# Fitting a minibinder to alkyl hydroperoxide reductase

How can a binder cover exposed aromatic rings while accommodating the charges and polar groups beside them? Burying nonpolar surface is favourable, but taking water from a polar group is costly unless a new partner replaces it. This site on alkyl hydroperoxide reductase from Betaproteobacteria poses that problem to a 93-residue helical minibinder. All structures and binding effects here are model predictions, so experiments might show something different.

Target sequence: MLAASAFKGKPLLLNFWATWCPPCVEELPLIDNFFLQNKAKGWQVLALAVDQAAPVTRFLTQSPLSFSVALAGFPGVEVSKSLGNSSGALPFTVVFGSSGHVLHRKMGKLTADDLGVWVSLPV

Starting binder sequence: HVDAEELVRLLQRLARNPEKAERAKRYLRRVEEDESLSEMKRYVGWFLLQALINIRSMKNPSRLIEHIEEYKKDPEGERALRDIMRELEEIAQ

Predicted complex (target, then binder):
């Protein structure tokens, strides 16, 4: 896993999701708006799909996103657990600060309040 | 061969019974966590656990069916689905 090292110097929101996961899909527009509103401030977003390539490709064709998406597959479950997602459930979100340290975690669906609070705090 | 629609209906039935849902979740979690099992079977176990957790909030399970069909394209995936489905059927009885 290279997410933290690849994004040092700027805050990163890392999201674990799947196309068949309703709360995951429901929160994607919120994350997309967050990214568009905050990328000029240096915020980065990466979504790791714990899914299969064909369904993800079809989903993104129908519902494009402005931030980066990568396929993690089953290894993505273990990565999410190593970041504090003890249940392995989706969705799961981690925010890394500019130093590469974890600043925030959320198990379950994000809210606008979550994102509003996180962007207001030191990165 | 596993029928994806039948598996979805089984998950829906399990989810409606709190005791059976918890038993099914415990079983599926054990499958996902058992390092002696193949990566495919563990992945299917994890997937079905998440599906069971979320299925009551799904109005249209078409993406779930699509994902099950993707597993079936691999014979190891089909076998994993079949083996796990048999255990879930026992819990649902």
């Amino acid at each position: 896993m290279l997410a933290a090292s690849a994004f040092k110097g700027k805050p990163l929101l890392l999201n674990f999701w799947a196309t068949w996961c309703p709360p995951c899909v429901e929160e994607l527009p919120l994350i997309d708006n967050f990214f568009l509103q905050n990328k000029a401030k240096g915020w980065q977003v990466l979504a790791l799909a714990v899914d299969q390539a064909a369904p993800v490709t079809r989903f993104l064709t129908q519902s494009p996103l402005s931030f980066s998406v990568a396929l993690a597959g089953f290894p993505g479950v273990e990565v999410s657990k190593s970041l504090g997602n003890s249940s392995g459930a989706l969705p799961f979100t981690v925010v890394f600060g500019s130093s590469g340290h974890v600043l925030h975690r959320k198990m379950g669906k994000l809210t606008a309040d979550d994102l509003g609070v996180w962007v207001s705090l030191p990165v | 061969h596993v029928d994806a629609e039948e598996l979805v209906r089984l998950l829906q039935r399990l989810a409606r019974n709190p005791e059976k849902a918890e038993r099914a979740k415990r079983y599926l979690r054990r499958v996902e966590e058992d390092e002696s099992l193949s990566e495919m079977k563990r992945y299917v176990g994890w997937f079905l656990l998440q599906a069971l957790i979320n299925i009551r909030s799904m109005k249209n399970p078409s993406r779930l069916i699509e994902h099950i069909e993707e597993y079936k394209k691999d014979p190891e995936g089909e076998r994993a689905l079949r083996d796990i489905m048999r255990e879930l059927e026992e819990i649902a009885q």

Binder helix 3 lies across target Trp20 and Phe74, helix 2 reaches target Lys81, and helix 4 runs past target Asp51 and Gln52. Each mutant is built on and compared with the reference, the best design so far, which is initially the starting binder.

## Mutant 1

Problem. Binder Tyr43 (helix 3) hydrogen-bonds to the backbone of target Asp51 and rests on Gly73 and Phe74, while Tyr71 (helix 4) grazes target Gln52. Judge Tyr43 to Phe with Tyr71 to Phe: does predicted binding drop?

Solution. No, it climbs, and this mutant becomes the reference. Phe43 gives up the hydrogen bond but lies against target Val50, Asp51, Gly73 and Phe74, and Phe71 settles onto target Gln52. Removing the hydroxyls may let the rings sit closer, though neither substitution can be credited alone.

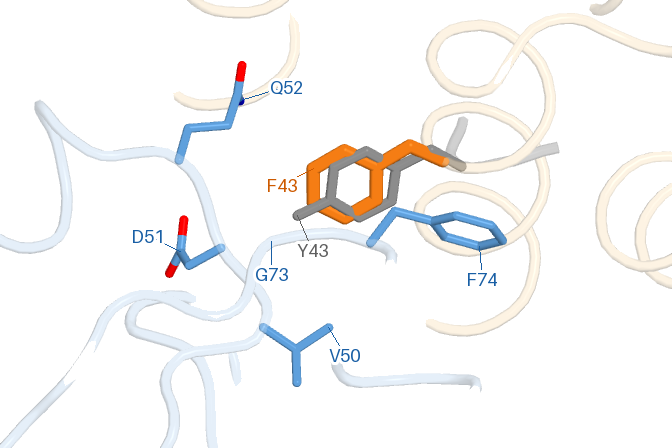
Binder Tyr43 to Phe, old side chain gray and new orange, with target Val50, Asp51, Gln52, Gly73 and Phe74 in blue. In every panel, a dashed line is a polar contact in that particular model; the discussion ignores those that don't recur across predictions.

## Mutant 2

Problem. Binder Phe43 spans target Val50, Asp51, Gly73 and Phe74, and Glu70 (helix 4) touches target Gln52 and Pro55. Do Phe43 to Tyr and Glu70 to Tyr improve predicted binding?

Solution. No, the mutant is predicted to bind worse. Tyr70 adds target Ala54, but Tyr43 keeps only target Phe74. The restored hydroxyl plausibly displaces the ring, consistent with mutant 1, although Tyr70 may share the blame.

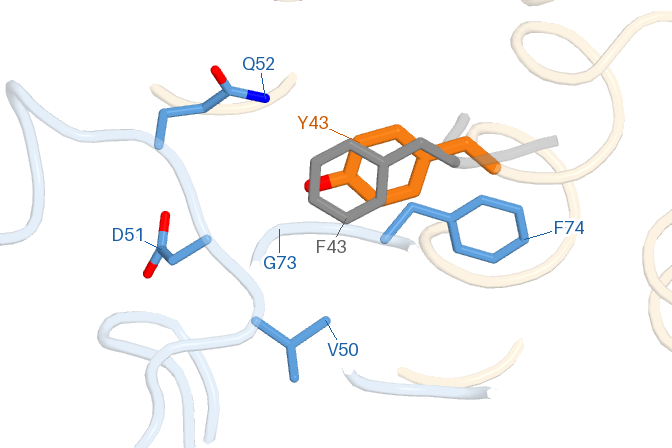
Binder Phe43 to Tyr, with target Val50, Asp51, Gly73 and Phe74.

## Mutant 3

Problem. Binder Arg29 (helix 2) and the binder's Glu78 and Asp83 (helix 5) have no lasting target contacts. Do Arg29 to Lys, Glu78 to Phe and Asp83 to Glu favour binding or disfavour it?

Solution. Neither, it seems from the prediction, so the reference stays. Lys29 comes near the similarly charged target Lys81, while the other two remain off the interface, which probably explains the indifference.

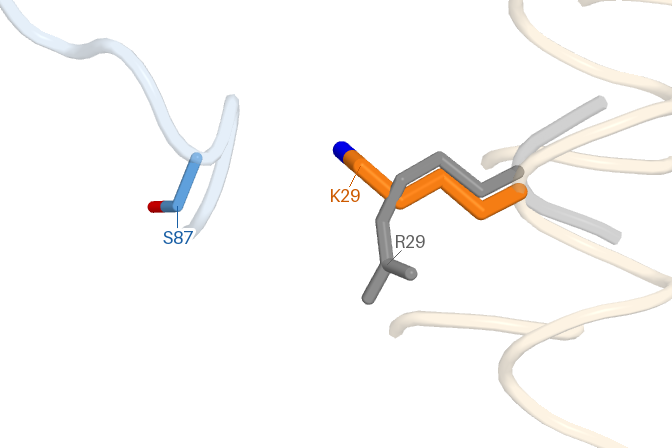
Binder Arg29 to Lys, with target Ser87.

## Mutant 4

Problem. Binder His67 (helix 4) hydrogen-bonds to target Thr19 and Asp51 and touches Trp20 and Pro55. Binder Ser57 (helix 3) and Ile65 (helix 4) lack stable contacts. Determine whether Ser57 to Arg, Ile65 to Arg and His67 to Ser together retain, exceed or fall short of the reference's predicted binding.

Solution. They exceed it, and all three carry forward into a new reference. Arg57 reaches target Pro23, Arg65 stays off the target, and binder Ser67 and Phe71 each form a backbone hydrogen bond with target Gln52. A smaller residue at 67 may let helix 4 seat better, but its contribution is not isolated.

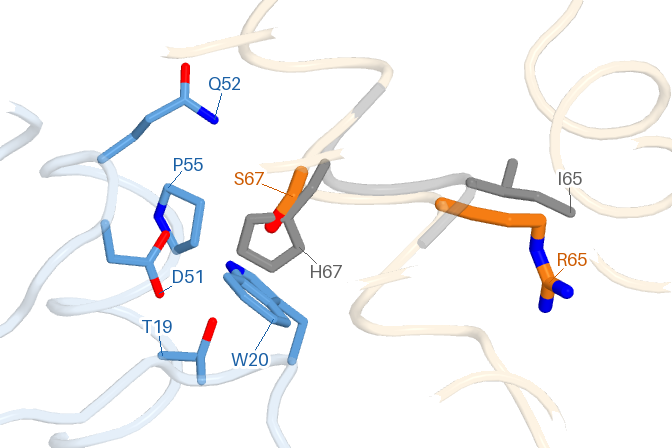
Binder His67 to Ser and Ile65 to Arg, with target Thr19, Trp20, Asp51, Gln52 and Pro55.

## Mutant 5

Problem. Binder Trp46 (helix 3) nestles among target Trp20, Val50, Val77 and Leu90 and hydrogen-bonds to the Gly88 backbone. Binder Arg63 (helix 4) lies along target Thr19, Trp20 and Phe59. Judge Trp46 to Ser with Arg63 to Phe: does predicted binding drop?

Solution. Yes, steeply. Ser46 touches only target Phe74, and Phe63 trades target Trp20 for Pro55 and Arg58. Serine cannot fill the nonpolar space an indole occupies, which is probably much of the cost.

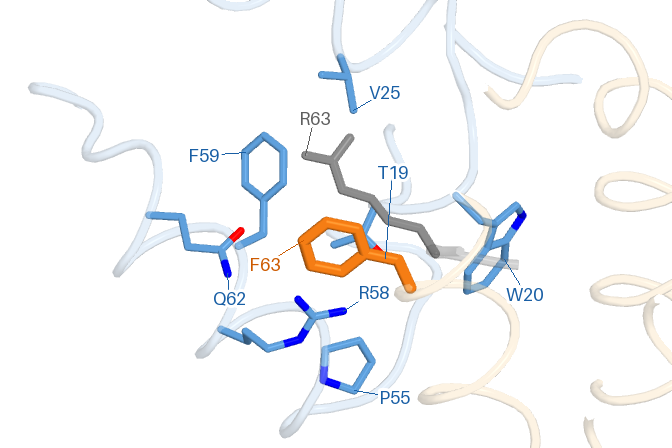
Binder Arg63 to Phe, with target Thr19, Trp20, Pro55, Arg58 and Phe59.

## Mutant 6

Problem. Binder Arg42 (helix 3) leans on target Phe74 and forms a salt bridge with target Glu78. In binder helix 4, Leu64 brushes target Trp20 and Phe71 engages target Gln52. Do Arg42 to Glu, Leu64 to Tyr and Phe71 to Ala favour binding or disfavour it?

Solution. They strongly disfavour predicted binding. Tyr64 gains packing and a backbone hydrogen bond at target Trp20, but Glu42 and Ala71 lose contact altogether. Reversing a charge near an acidic partner and deleting a ring apparently outweigh the gain.

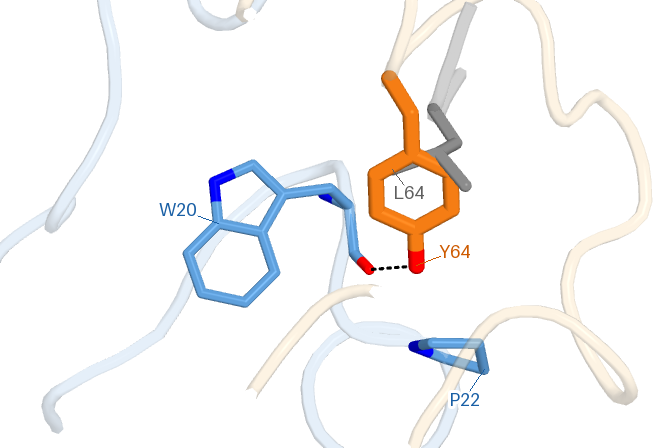
Binder Leu64 to Tyr, with target Trp20 and Pro22.

## Mutant 7

Problem. Binder Ala21 (helix 2) is off the interface, and Ser67 has a backbone hydrogen bond with target Gln52. Do Ala21 to Met and Ser67 to Arg make a better binder?

Solution. No, predicted binding is far worse. Met21 remains out of contact. Arg67 touches target Trp20, forms a salt bridge with Asp51 and hydrogen-bonds to Gln52, yet the backbone bonds from binder positions 67 and 71 disappear. Its bulk probably unseats helix 4, so a new salt bridge need not mean a net gain.

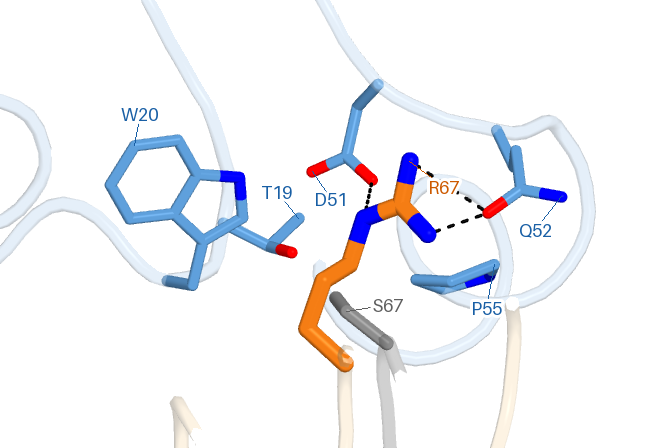
Binder Ser67 to Arg, with target Trp20, Asp51 and Gln52.

## Mutant 8

Problem. Binder Glu39 (helix 3) touches target Phe74, loop residue Met58 covers target Pro22, and Ser67 bonds with target Gln52. Determine whether Glu39 to Val, Met58 to Val and Ser67 to Ile retain, exceed or fall short of the reference's computed binding.

Solution. They fall short. Val39 keeps target Phe74, but the shorter Val58 scarcely reaches target Pro22. Ile67 keeps its backbone bond and adds target Trp20 and Pro55, while binder Phe71 loses its bond. Crowding at 67 and lost reach at 58 are both plausible causes.

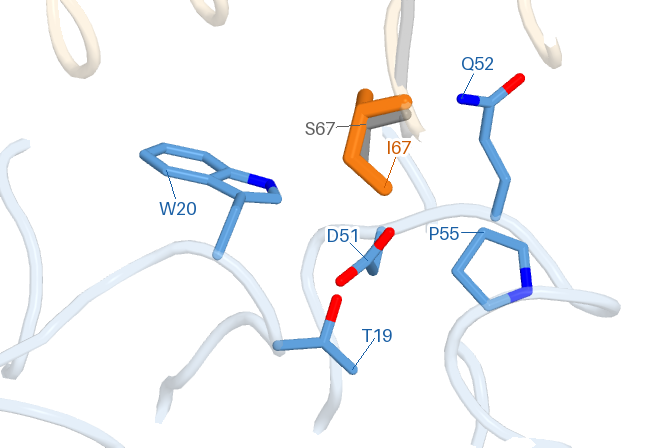
Binder Ser67 to Ile, with target Trp20, Gln52 and Pro55.

## Mutant 9

Problem. Binder Trp46, Phe47 (helix 3) and Arg63 all meet target Trp20, with Trp46 also reaching target Val50, Val77, Gly88 and Leu90. Judge Trp46 to Leu, Phe47 to Leu and Arg63 to His: does modelled binding drop?

Solution. Yes, it drops. Leu47 and His63 still touch target Trp20, though His63 misses target Phe59. Leu46 meets only target Phe74 and Val77, and its side chain cannot hydrogen-bond. Position 46 seems to need more than nonpolar character, although the other substitutions may contribute.

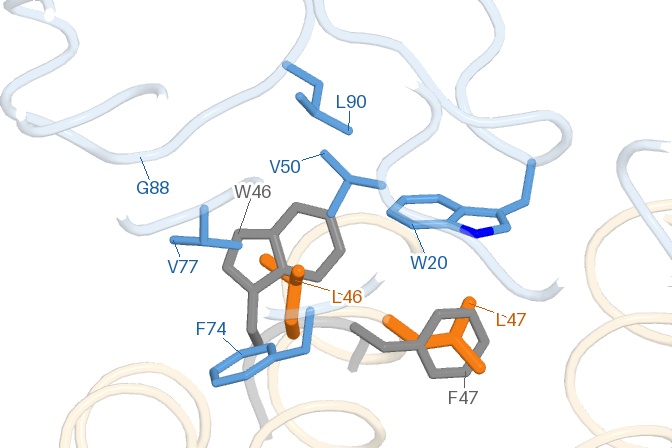
Binder Trp46 to Leu and Phe47 to Leu, with target Trp20, Val50, Phe74, Val77, Gly88 and Leu90.

## Mutant 10

Problem. Binder Phe43 bridges target Val50, Asp51, Gly73 and Phe74, Arg57 rests on target Pro23, and Ser67 bonds with target Gln52. Do Phe43 to Leu, Arg57 to Gln and Ser67 to Ala improve binding?

Solution. No, predicted binding falls sharply. Leu43 loses target Val50 and Asp51, and Gln57 only skims target Pro23. Ala67 keeps its backbone bond and adds target Trp20, but binder Phe71 loses its bond. Leucine may be too short to replace the ring, though the loss could be shared.

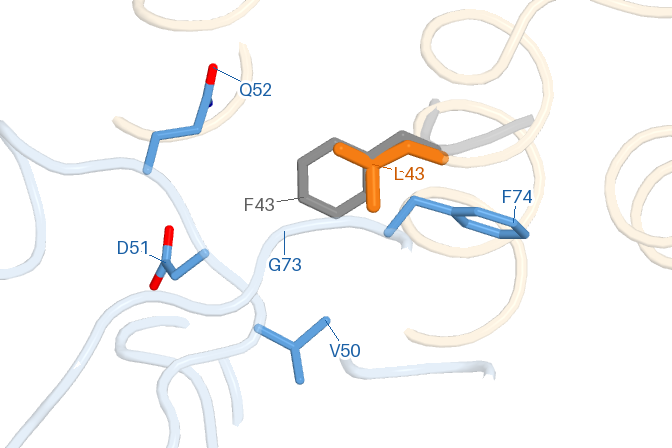
Binder Phe43 to Leu, with target Val50, Asp51, Gly73 and Phe74.

## Mutant 11

Problem. Binder Arg42 pairs with target Glu78, Phe43 stretches from target Val50 to Phe74, and Phe47 meets target Trp20. Do Arg42 to Phe, Phe43 to Pro and Phe47 to Val favour binding or disfavour it?

Solution. They are predicted to disfavour it heavily. Phe42 finds no lasting partner and Pro43 keeps only target Phe74, while Val47 touches target Trp20 and Phe74. The lost salt bridge and ring contacts probably matter, and proline, lacking a backbone amide hydrogen, may also disturb helix 3.

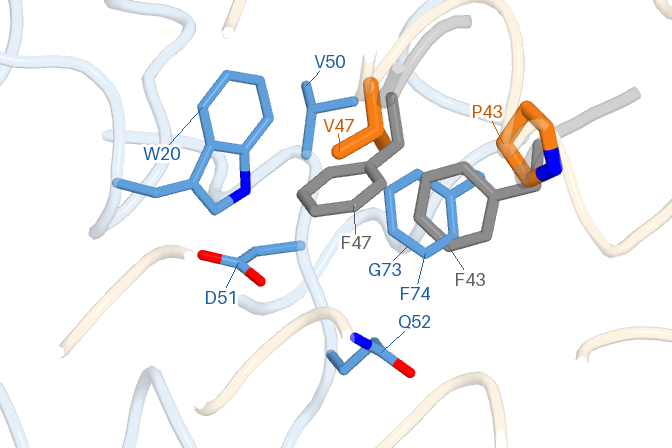
Binder Phe43 to Pro and Phe47 to Val, with target Trp20, Val50, Asp51 and Phe74.

## Mutant 12

Problem. Binder Gln50 (helix 3) touches target Trp20 and Ala89, and Arg57 touches target Pro23. Determine whether Gln50 to Trp with Arg57 to Met retains, exceeds or falls short of the reference's predicted binding.

Solution. It roughly retains it, and the reference stands. Trp50 adds target Ser87 and Gly88, extra contact that brings no evident benefit. Met57 preserves the contact with target Pro23, suggesting that nonpolar reach matters more there than charge.

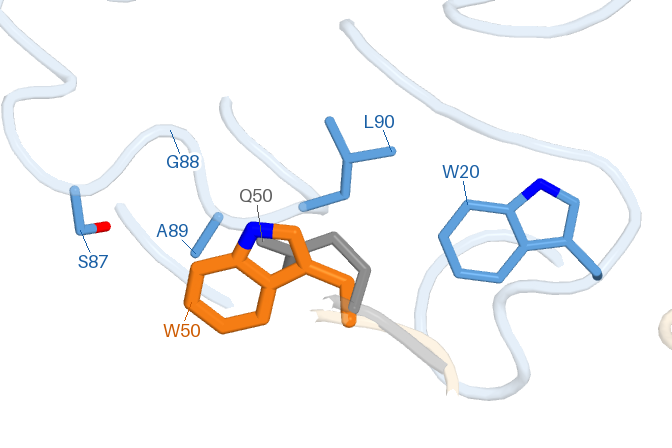
Binder Gln50 to Trp, with target Trp20, Ser87, Gly88 and Ala89.

## Mutant 13

Problem. Binder Phe43 covers target Val50, Asp51, Gly73 and Phe74, and Ser67 bonds with target Gln52. Judge Phe43 to Trp with Ser67 to Ala: does predicted binding drop?

Solution. No, it holds about steady, leaving the reference unchanged. Trp43 exchanges target Val50 for Gln52, and Ala67 touches target Trp20. The backbone bonds to target Gln52 vanish, so they appear dispensable here. Alanine's tolerability also suggests that mutant 10 suffers mainly from Leu43, Gln57 or both.

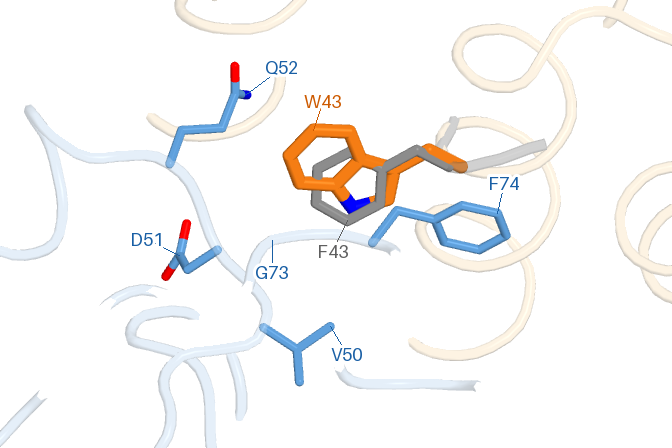
Binder Phe43 to Trp, with target Val50, Asp51, Gln52, Gly73 and Phe74.

## Mutant 14

Problem. Binder Glu32 (helix 2) forms a salt bridge with target Lys81 but sits near target Glu78. Binder Glu32 and Glu39 both touch target Phe74, and Gln50 meets target Trp20 and Ala89. Do Glu32 to His, Glu39 to Pro and Gln50 to His improve binding?

Solution. No, predicted binding stays about the same, and none is kept. His32 retains target Phe74 and hydrogen-bonds to Lys81, perhaps offsetting weaker attraction with less repulsion. His50 preserves glutamine's contacts, and Pro39 nearly leaves target Phe74 at little apparent cost.

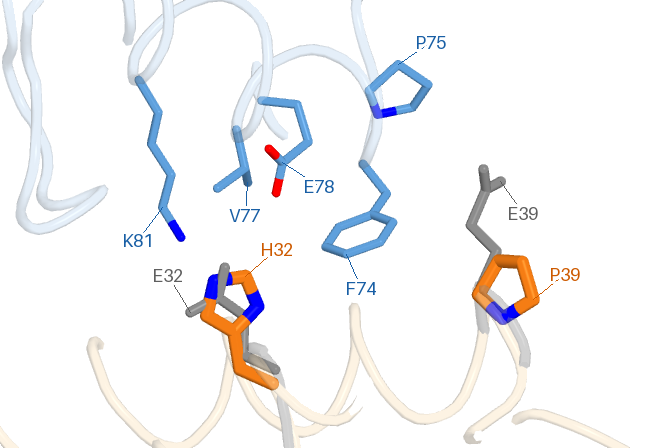
Binder Glu32 to His and Glu39 to Pro, with target Phe74, Glu78 and Lys81.

## Mutant 15

Problem. Binder Arg63 touches target Thr19, Trp20 and Phe59, Leu64 grazes target Trp20, and Glu70 meets target Gln52 and Pro55. Do Arg63 to His, Leu64 to Trp and Glu70 to Asn favour binding or disfavour it?

Solution. They disfavour computed binding. Trp64 presses against target Trp20, but His63 keeps only that residue and Asn70 only target Pro55. The shorter side chains probably surrender more than the new ring supplies.

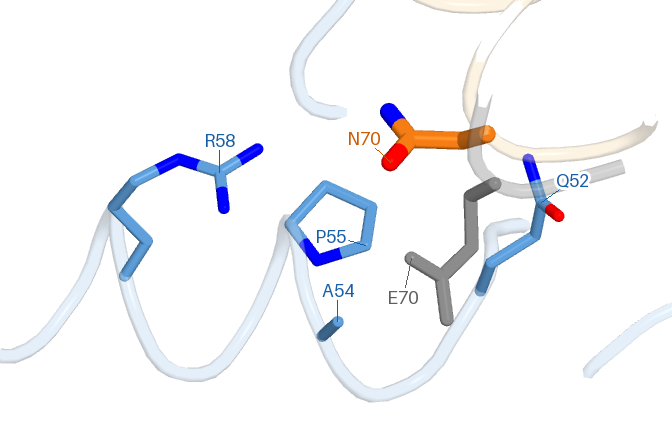
Binder Glu70 to Asn, with target Gln52, Ala54, Pro55 and Arg58.

## Mutant 16

Problem. Binder Arg42 engages target Phe74 and Glu78, and Phe47 lies against target Trp20. Determine whether Arg42 to Ile with Phe47 to Lys retains, exceeds or falls short of the reference's predicted binding.

Solution. It falls far short. Ile42 keeps target Phe74 without the salt bridge, while Lys47 touches target Trp20 and hydrogen-bonds to Gln52. Losing an ion pair and partly burying a charge could each be costly, and this mutant cannot separate them.

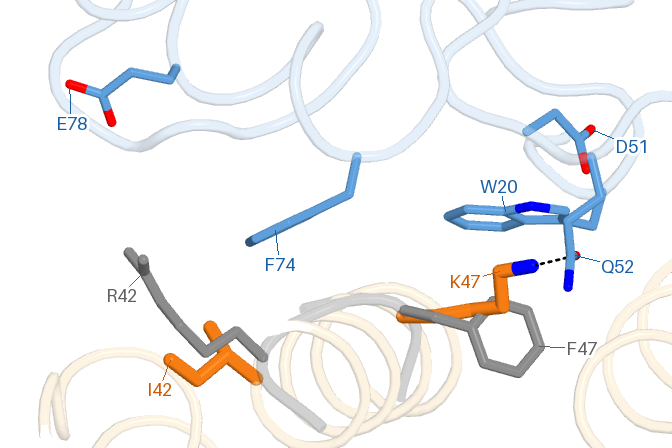
Binder Phe47 to Lys and Arg42 to Ile, with target Trp20, Gln52, Phe74 and Glu78.

## What this target wants from a binder

The best design is mutant 4, with predicted binding far better than the start. It carries Tyr43 to Phe, Ser57 to Arg, Ile65 to Arg, His67 to Ser and Tyr71 to Phe.

Final binder sequence: HVDAEELVRLLQRLARNPEKAERAKRYLRRVEEDESLSEMKRFVGWFLLQALINIRRMKNPSRLRESIEEFKKDPEGERALRDIMRELEEIAQ

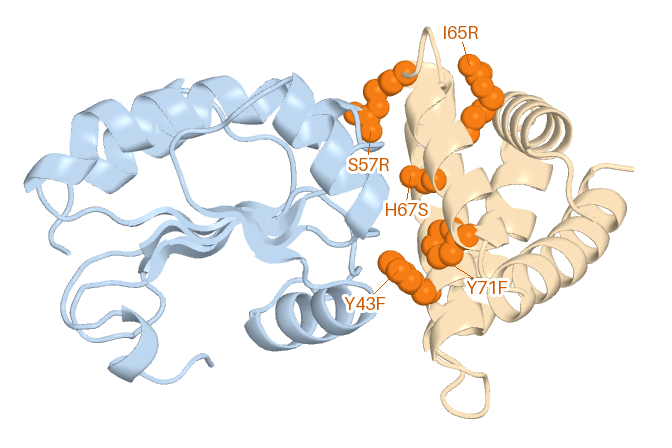
The final complex, with the target pale blue, the binder pale orange and side chains that differ from the start as orange spheres.

Because the substitutions come in groups, preferences at single positions are inferences. The predictions favour an aromatic core on binder helix 3: phenylalanine or tryptophan at 43 between target Asp51 and Phe74, Trp46 among target Trp20, Val50, Val77 and Leu90, and Phe47 against target Trp20. Beside this core they favour binder Arg42 paired with target Glu78, and long side chains at 57 and 58 reaching target Pro23 and Pro22.

On binder helix 4, they favour a small residue at 67, serine or possibly alanine, with Arg63 along target Trp20 and Phe59, and with Glu70 and Phe71 at target Gln52. Binder positions 32, 39 and 50 appear tolerant. The predictions argue against shrinking the core rings, restoring the hydroxyl at 43, removing the positive charge at 42, placing a charge at 47 or crowding position 67, even when the substitution offers a new contact.